# Minibinder design against a Roadblock/LAMTOR2 domain protein

The target was a Roadblock/LAMTOR2 domain-containing protein from a Caldisericota bacterium, possibly a single domain of it: MGKEEVLNEIINIPGVVGAVLYSNDLEDHMAKLTLDIDEKVLGGLGVSIIGFWEEIASSLEMGDIEEMIVETKRGRFLIYKILNYVLIILTTKAGNLGTIKYNLNKVIKQLRSTY

The starting design was a 93-residue minibinder: EELFDDELFDLFHNRFRDLFELFDLDPDDPPDGEEDFFFRIRVGPDGKKTFPFRIRIIRDPDGPDFDGFSFKLYDENGRELSWDELIRFLRRR

Computed backbone of the complex, before any changes:
Amino acid sequence: MGKEEVLNEIINIPGVVGAVLYSNDLEDHMAKLTLDIDEKVLGGLGVSIIGFWEEIASSLEMGDIEEMIVETKRGRFLIYKILNYVLIILTTKAGNLGTIKYNLNKVIKQLRSTY
Amino acid sequence: EELFDDELFDLFHNRFRDLFELFDLDPDDPPDGEEDFFFRIRVGPDGKKTFPFRIRIIRDPDGPDFDGFSFKLYDENGRELSWDELIRFLRRR
Repeated sequence: MGKEEVLNEIINIPGVVGAVLYSNDLEDHMAKLTLDIDEKVLGGLGVSIIGFWEEIASSLEMGDIEEMIVETKRGRFLIYKILNYVLIILTTKAGNLGTIKYNLNKVIKQLRSTY
Repeated sequence: EELFDDELFDLFHNRFRDLFELFDLDPDDPPDGEEDFFFRIRVGPDGKKTFPFRIRIIRDPDGPDFDGFSFKLYDENGRELSWDELIRFLRRR
């Protein structure tokens, strides 16, 4: 399954309004959005936030961050570190987080399956 | 050693200002209010440990020197934390 098909599956999850997939070196990205926002703003913010917390986690020898969820009254920001990728997802408040994570787990398993 | 110096704090502030903008908040002239950001960070396969905490961002034009924003940290039980306490909380879980 290619990166575009993965993003197509993610954007079709009810409640998801944006997804950005970065390569591990952060030089390349692919995005799908249903909102009129700049994909570089969404992706850059996600990379910056998880990078900040990874610096803290590294200093405390806590291990690698795999998942970060940020919830507000207006929506959710989900960030996943996957072996070869960083996946950044924006959802509405109305989306069911349990359902979203269930469907994401299927897609993330496909991303981890590198042949 | 000092885990949270001025340089790291400035980077933190800039990232959370951008988070305000992402959720269509007005970082320069927001309504007199506050926004809670509930974090859940999951670390490594070995413990599958999850670290819940909350950051409250408050528009306060007369407050501390962060462009009229101040930040308060809370654990999962709503107890206010200093930055040093949050770091120690993360270390011990």

The site combined an exposed strand edge, around target Glu66 to Thr72, with a neighboring helical face carrying target Leu45, Ile49, Phe52, Trp53, Ile56 and Leu60. The binder's first strand paired with that edge through backbone hydrogen bonds. Its first helix lay along the helical face and reached the turn at target Arg74, while its second strand and second helix covered the area around target Met62.

All structures and binding outcomes described here were computed by a predictive model, and none was measured. Each variant was made from the running best and compared with it.

## The first helix and the paired strand

The first variant combined Leu22 to Ile in the binder's first helix, Glu35 to Lys in its first strand and Pro45 to Ile in a loop. Predicted affinity fell sharply. Leu22 had rested against target Leu45, Glu35 had formed a salt bridge with target Arg74, and Pro45 had only grazed target Glu66. The variant could not be placed reliably on the target. A lysine facing arginine may have been repulsive, but the three effects could not be separated.

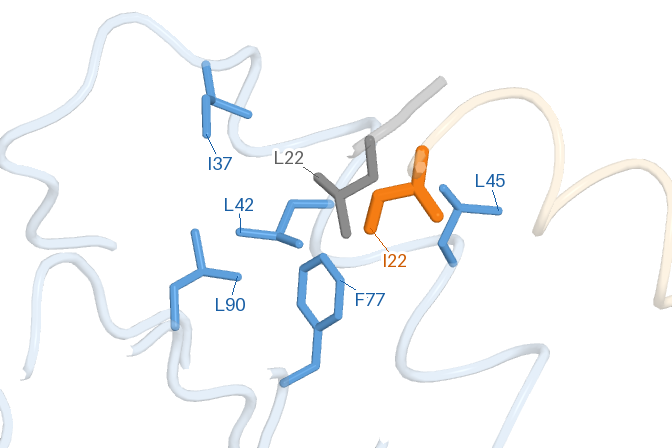
Binder Leu22 to Ile near target Leu42, Leu45 and Phe77, with the old side chain in gray, the new one in orange and target residues in blue. Only one of the repeated predictions is pictured each time, with dashes for its possible hydrogen bonds; a bond that most other predictions lack is treated as absent in the text.

Arg15 to Ser and Leu25 to Arg in the first helix, together with Phe38 to Asn in the first strand, scored about level with the starting design and were not kept. Arg15 had lain against target Ser48 and Phe52 and hydrogen-bonded to the Ser48 backbone, whereas serine hardly reached them. A new salt bridge from binder Asp26 to target Arg74 may have helped offset this. Position 25 made no consistent contact in either form. Asn38 retained the main-chain hydrogen bond to target Glu71, a bond that needs no aromatic ring.

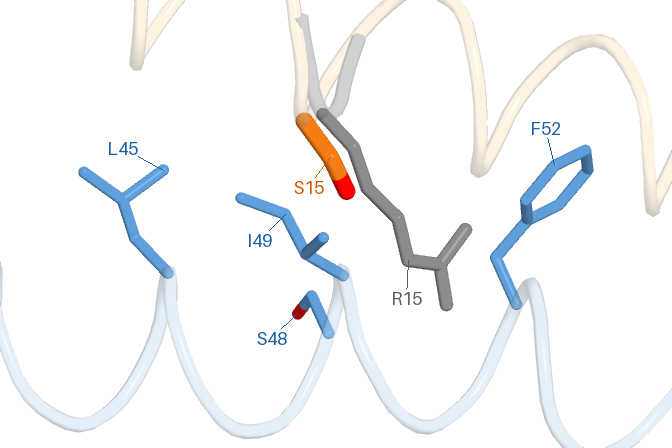
Binder Arg15 to Ser, with target Leu45, Ser48, Ile49 and Phe52.

Phe37 to Asn, alone in the first strand, was strongly disfavored by the calculation. The ring had covered target Val70 and Thr72, and without it no dependable binding arrangement emerged. Neighboring side chains on a strand point to opposite faces, which probably explains the contrast with position 38: here the small polar amide replaced a ring that faced into the hydrophobic interface.

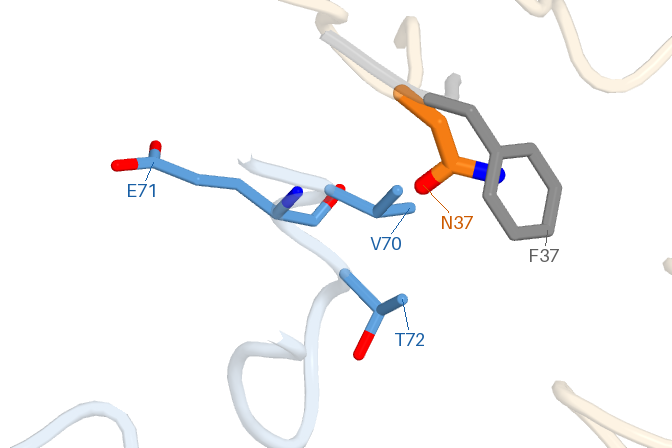
Binder Phe37 to Asn, with target Val70, Glu71 and Thr72.

## Around target Met62 and the acidic strand edge

In the binder's second strand, Phe51 to Leu was predicted to impair binding. Both side chains touched target Met62, though the smaller leucine may have covered it less well. The distant salt bridge between binder Glu35 and target Arg74 also disappeared, for no reason evident from the local contacts.

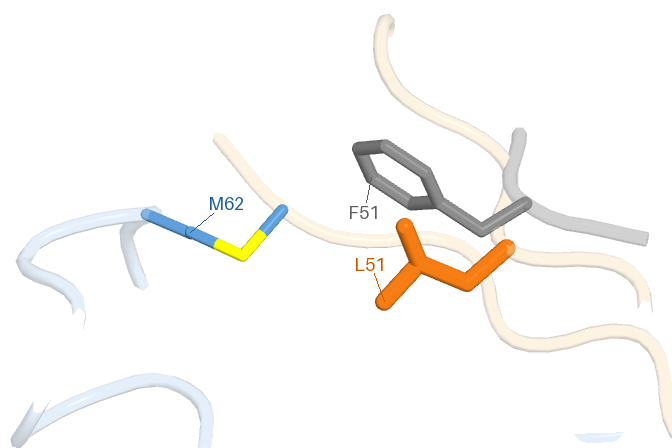
Binder Phe51 to Leu beside target Met62.

A variant with Asp36 to Tyr and Arg42 to Val in the first strand, plus Leu90 to Ile in the second helix, scored far below the running best. Asp36 had been marginal to the interface, and binder Leu90 had contacted target Met62. Arg42 had held target Glu66 and Glu67 through both backbone hydrogen bonds and salt bridges. Removing its charge was a plausible cause, but it was not tested alone, and the new complex was too uncertain to interpret.

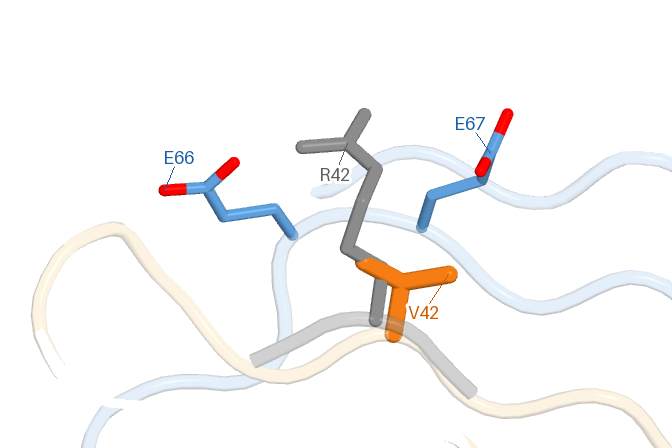
Binder Arg42 to Val, with target Glu66 and Glu67.

Changing binder Leu90 to Phe left predicted affinity essentially unchanged. The ring kept the contact with target Met62 and also reached target Trp53. There appeared to be room for a larger hydrophobic group, but the added contact brought no clear benefit, and leucine stayed.

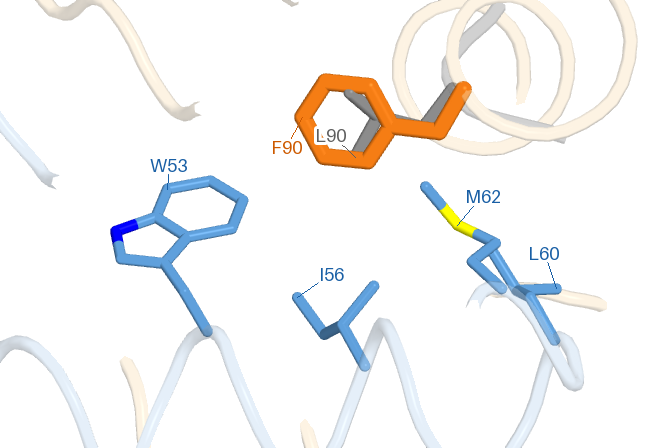
Binder Leu90 to Phe among target Trp53, Ile56, Leu60 and Met62.

Val43 to Ala, at the end of the first strand, was predicted to improve binding and became part of the running best. Valine had touched target Met62, Asp64 and Ile65, while alanine touched only Ile65. In the first helix, binder Asp18 gained contact with target Leu45, and binder Phe23 with target Phe77. Trimming a branched side chain beside the target loop may have let the whole binder settle more comfortably.

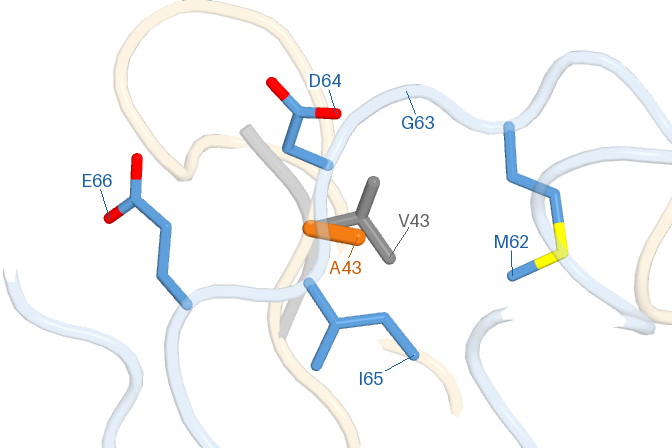
Binder Val43 to Ala beside the target segment from Met62 to Glu66.

## The target's Arg74 turn and adjoining strands

Asp29 to Glu, in the loop after the binder's first helix, was expected to hurt binding. In the running best, Asp29 had formed salt bridges with target Arg74 and Lys93 and a backbone hydrogen bond to Arg74. Glutamate made no lasting contact, and binder Pro31 and Glu35 also stopped packing against that arginine. Since the charge was the same, side-chain length or loop geometry was the likely difference.

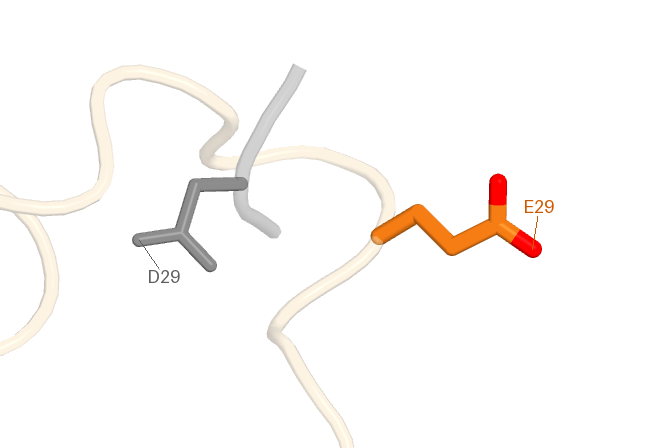
Binder Asp29 to Glu, with the old binder overlaid on the new pose and no target residue near enough to draw.

With Arg40 to Asp in the first strand, predicted affinity dropped steeply. The backbone hydrogen bond to target Ile69 survived, but binder Arg42 lost its salt bridge to target Glu66. The target's edge carried Glu66, Glu67 and Glu71, so exchanging a positive charge for a negative one alongside it probably introduced repulsion.

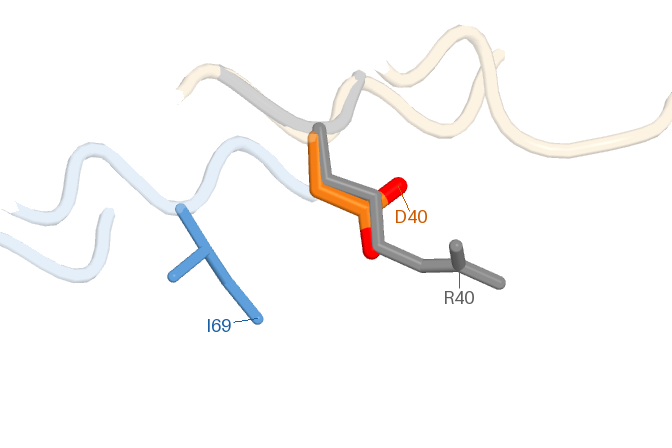
Binder Arg40 to Asp opposite target Ile69.

Phe23 to Leu, in the first helix, scored below the running best. Phenylalanine had nestled among target Thr72, Arg74, Gly75, Arg76, Phe77 and Leu90, of which leucine reached only Thr72. Binder Glu35 gained a salt bridge to target Lys73, but it and binder Leu22 both lost packing contacts. The pocket seemed to need the reach and flat surface of the ring.

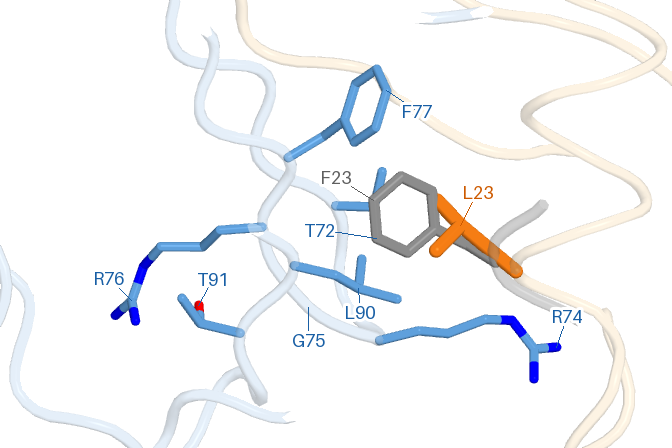
Binder Phe23 to Leu, with target Thr72, Arg74 to Phe77, Leu90 and Thr91.

Leu22 to Tyr in the first helix, Phe39 to Tyr in the first strand and Gly44 to Ser just beyond it were together heavily disfavored by the calculation. Leu22 had contacted target Leu42, Leu45 and Phe77, Phe39 had lain on target Met68 and Val70, and Gly44 had bonded to the backbone of target Asp64. No trustworthy pose was found for the variant. Hydroxyl groups are costly to bury among hydrophobic residues, and serine restricts a backbone more than glycine does, so any of the three could have contributed.

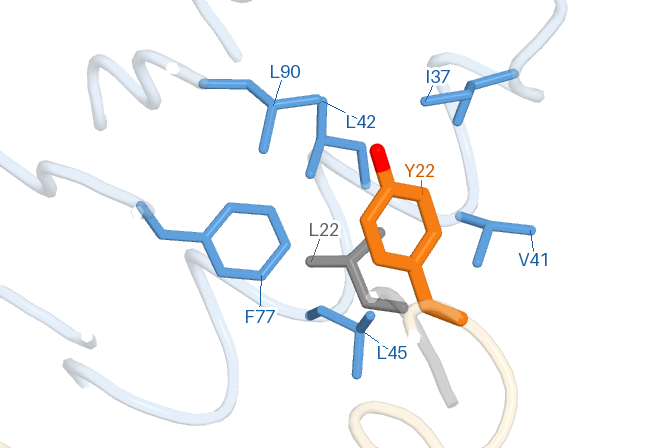
Binder Leu22 to Tyr, with target Ile37, Val41, Leu42, Leu45, Phe77 and Leu90.

The next variant carried Asp26 to Phe at the end of the first helix, with Pro27 to Phe and Asp29 to Glu in the following loop. Predicted affinity rose, and all three were carried forward with Ala43. Neither Asp26 nor Pro27 had held a steady contact. Phe26 now lay against target Val17, Leu33, Leu35, Ile37 and Leu90, and Phe27 against target Arg74, Gly75, Leu90, Thr91 and Thr92.

Glu29 only brushed target Arg74, which instead formed a salt bridge with binder Asp24 and a hydrogen bond with the backbone of binder Asp28. Because Asp29 to Glu had been disfavored alone, the gain probably came from the rings covering more hydrophobic surface, although neither was tested separately.

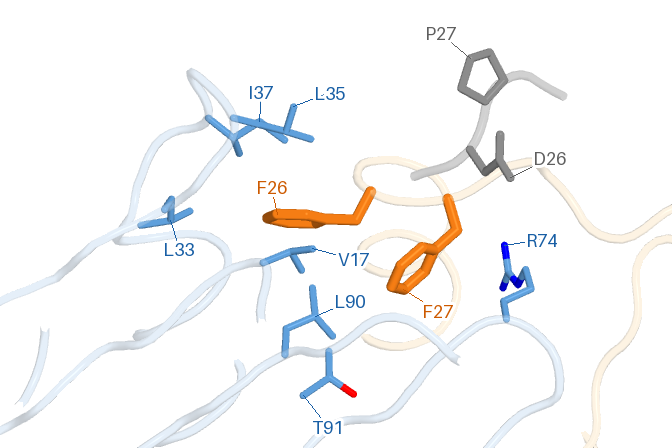
Binder Asp26 to Phe and Pro27 to Phe near target Val17, Leu33, Leu35, Ile37, Arg74 and Leu90, with the old binder overlaid on the new pose.

## The target's helical face and its rim

Lys49 to Arg, in the binder's second strand, made no appreciable difference to predicted binding and was not retained. Lysine had skimmed target Met62, while arginine hydrogen-bonded to the backbone of target Glu61. A bond at the rim competes with water, which may be why it added so little.

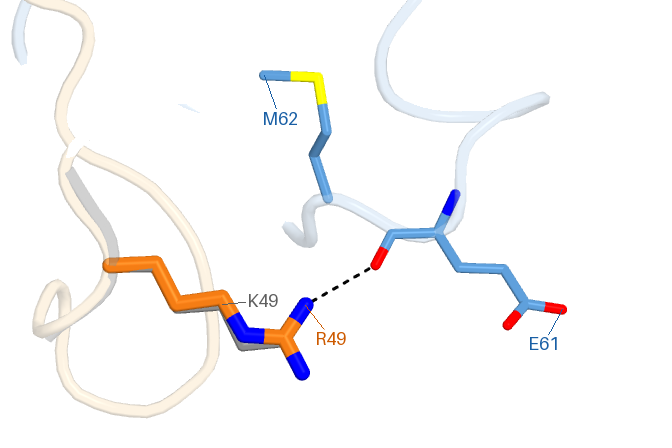
Binder Lys49 to Arg, with target Glu61 and Met62.

Arg15 to Ser in the first helix, now tried alone, was favored by the calculation and joined the running best. Arginine had leaned on target Ser48, whereas serine sat against target Phe52 and hydrogen-bonded to target Trp53. Nearby contacts shifted as well. Binder Leu11 gained target Glu55 and Ile56, binder Phe12 moved from target Phe52 to Trp53, and binder Phe4 and Leu8 lost target Ile56 and Phe52, respectively.

A small polar residue apparently allowed the helix to reseat. The same substitution had been part of a neutral variant earlier, so its value seemed to depend on the surrounding sequence.

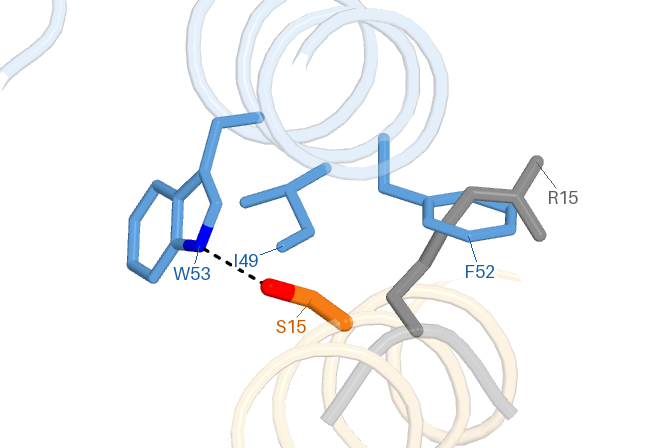
Binder Arg15 to Ser near target Ile49, Phe52 and Trp53, with the old binder overlaid on the new pose.

Leu8 to Ile, early in the first helix, scored on a par with the running best, which kept leucine. Isoleucine maintained the contact with target Ile56 and added target Leu60, with some reshuffling at the far end of the helix. Either aliphatic shape appeared adequate for this patch.

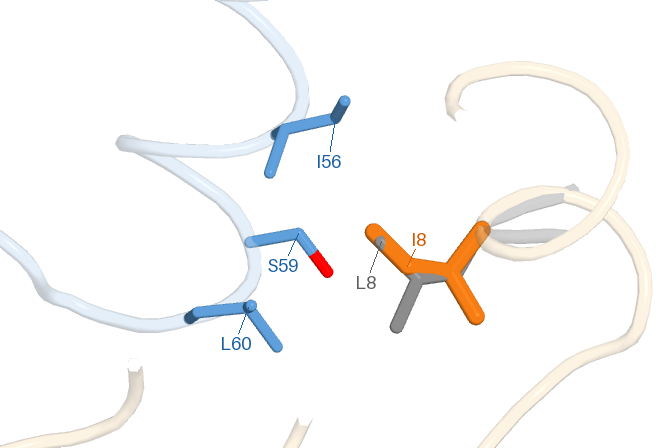
Binder Leu8 to Ile, with target Ile56, Ser59 and Leu60.

Combining Leu22 to Val in the first helix, Phe39 to Lys in the first strand and Phe51 to Trp in the second was predicted to impair binding severely. Leu22 had contacted target Leu45 and Phe77, Phe39 target Trp53 and Val70, and Phe51 target Met62. The variant had no convincing placement. Burying a lysine among hydrophobic residues was the most obvious liability, but the size changes at the other positions may also have mattered.

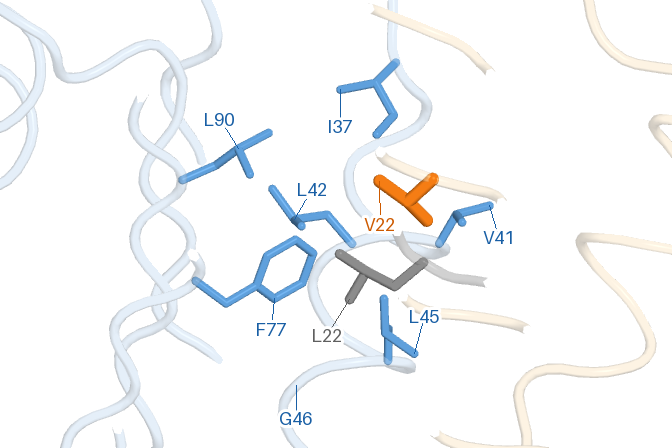
Binder Leu22 to Val near target Val41, Leu42, Leu45 and Phe77.

## The whole interface

The best design overall carried Arg15 to Ser, Asp26 to Phe, Pro27 to Phe, Asp29 to Glu and Val43 to Ala. It scored far above the starting design, and its interface was predicted with confidence.

Final sequence: EELFDDELFDLFHNSFRDLFELFDLFFDEPPDGEEDFFFRIRAGPDGKKTFPFRIRIIRDPDGPDFDGFSFKLYDENGRELSWDELIRFLRRR

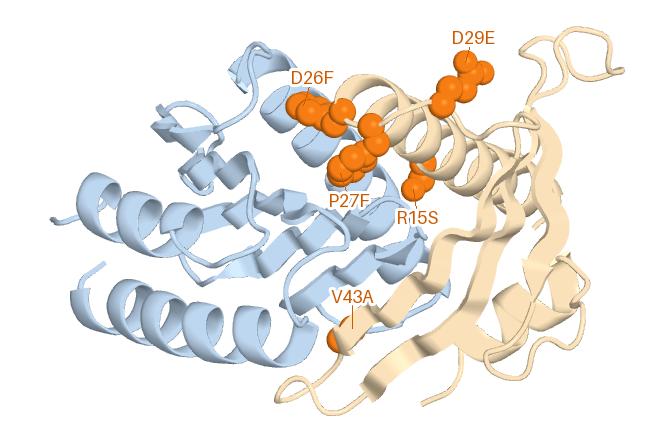
The final complex, with the target in pale blue, the binder in pale orange and side chains that differ from the start as orange spheres.

The predictions favored a binder strand paired with the target's acidic edge, with arginines at binder positions 40 and 42 and a small residue at 43. On the strand's hydrophobic face, binder Phe37, Phe39 and Ile41 covered the area around target Val70, Met68 and Trp53. Phenylalanine was preferred to leucine at binder position 51, beside target Met62, and at 23, beside the target's Arg74 turn. Further rings at binder positions 26 and 27, introduced together, extended coverage around target Leu90, while nearby acidic residues engaged target Arg74. In that setting, serine was favored at binder position 15, next to target Phe52 and Trp53. Binder positions 8 and 90 each tolerated another hydrophobic side chain without clear gain.

The predictions argued against a negative charge at binder position 40, a small polar residue at 37 and smaller side chains at 23 or 51. Replacements of binder Leu22, Glu35, Phe39, Arg42 and Gly44 appeared only in strongly disfavored combinations, so keeping them was the cautious choice, although their individual importance remained unresolved.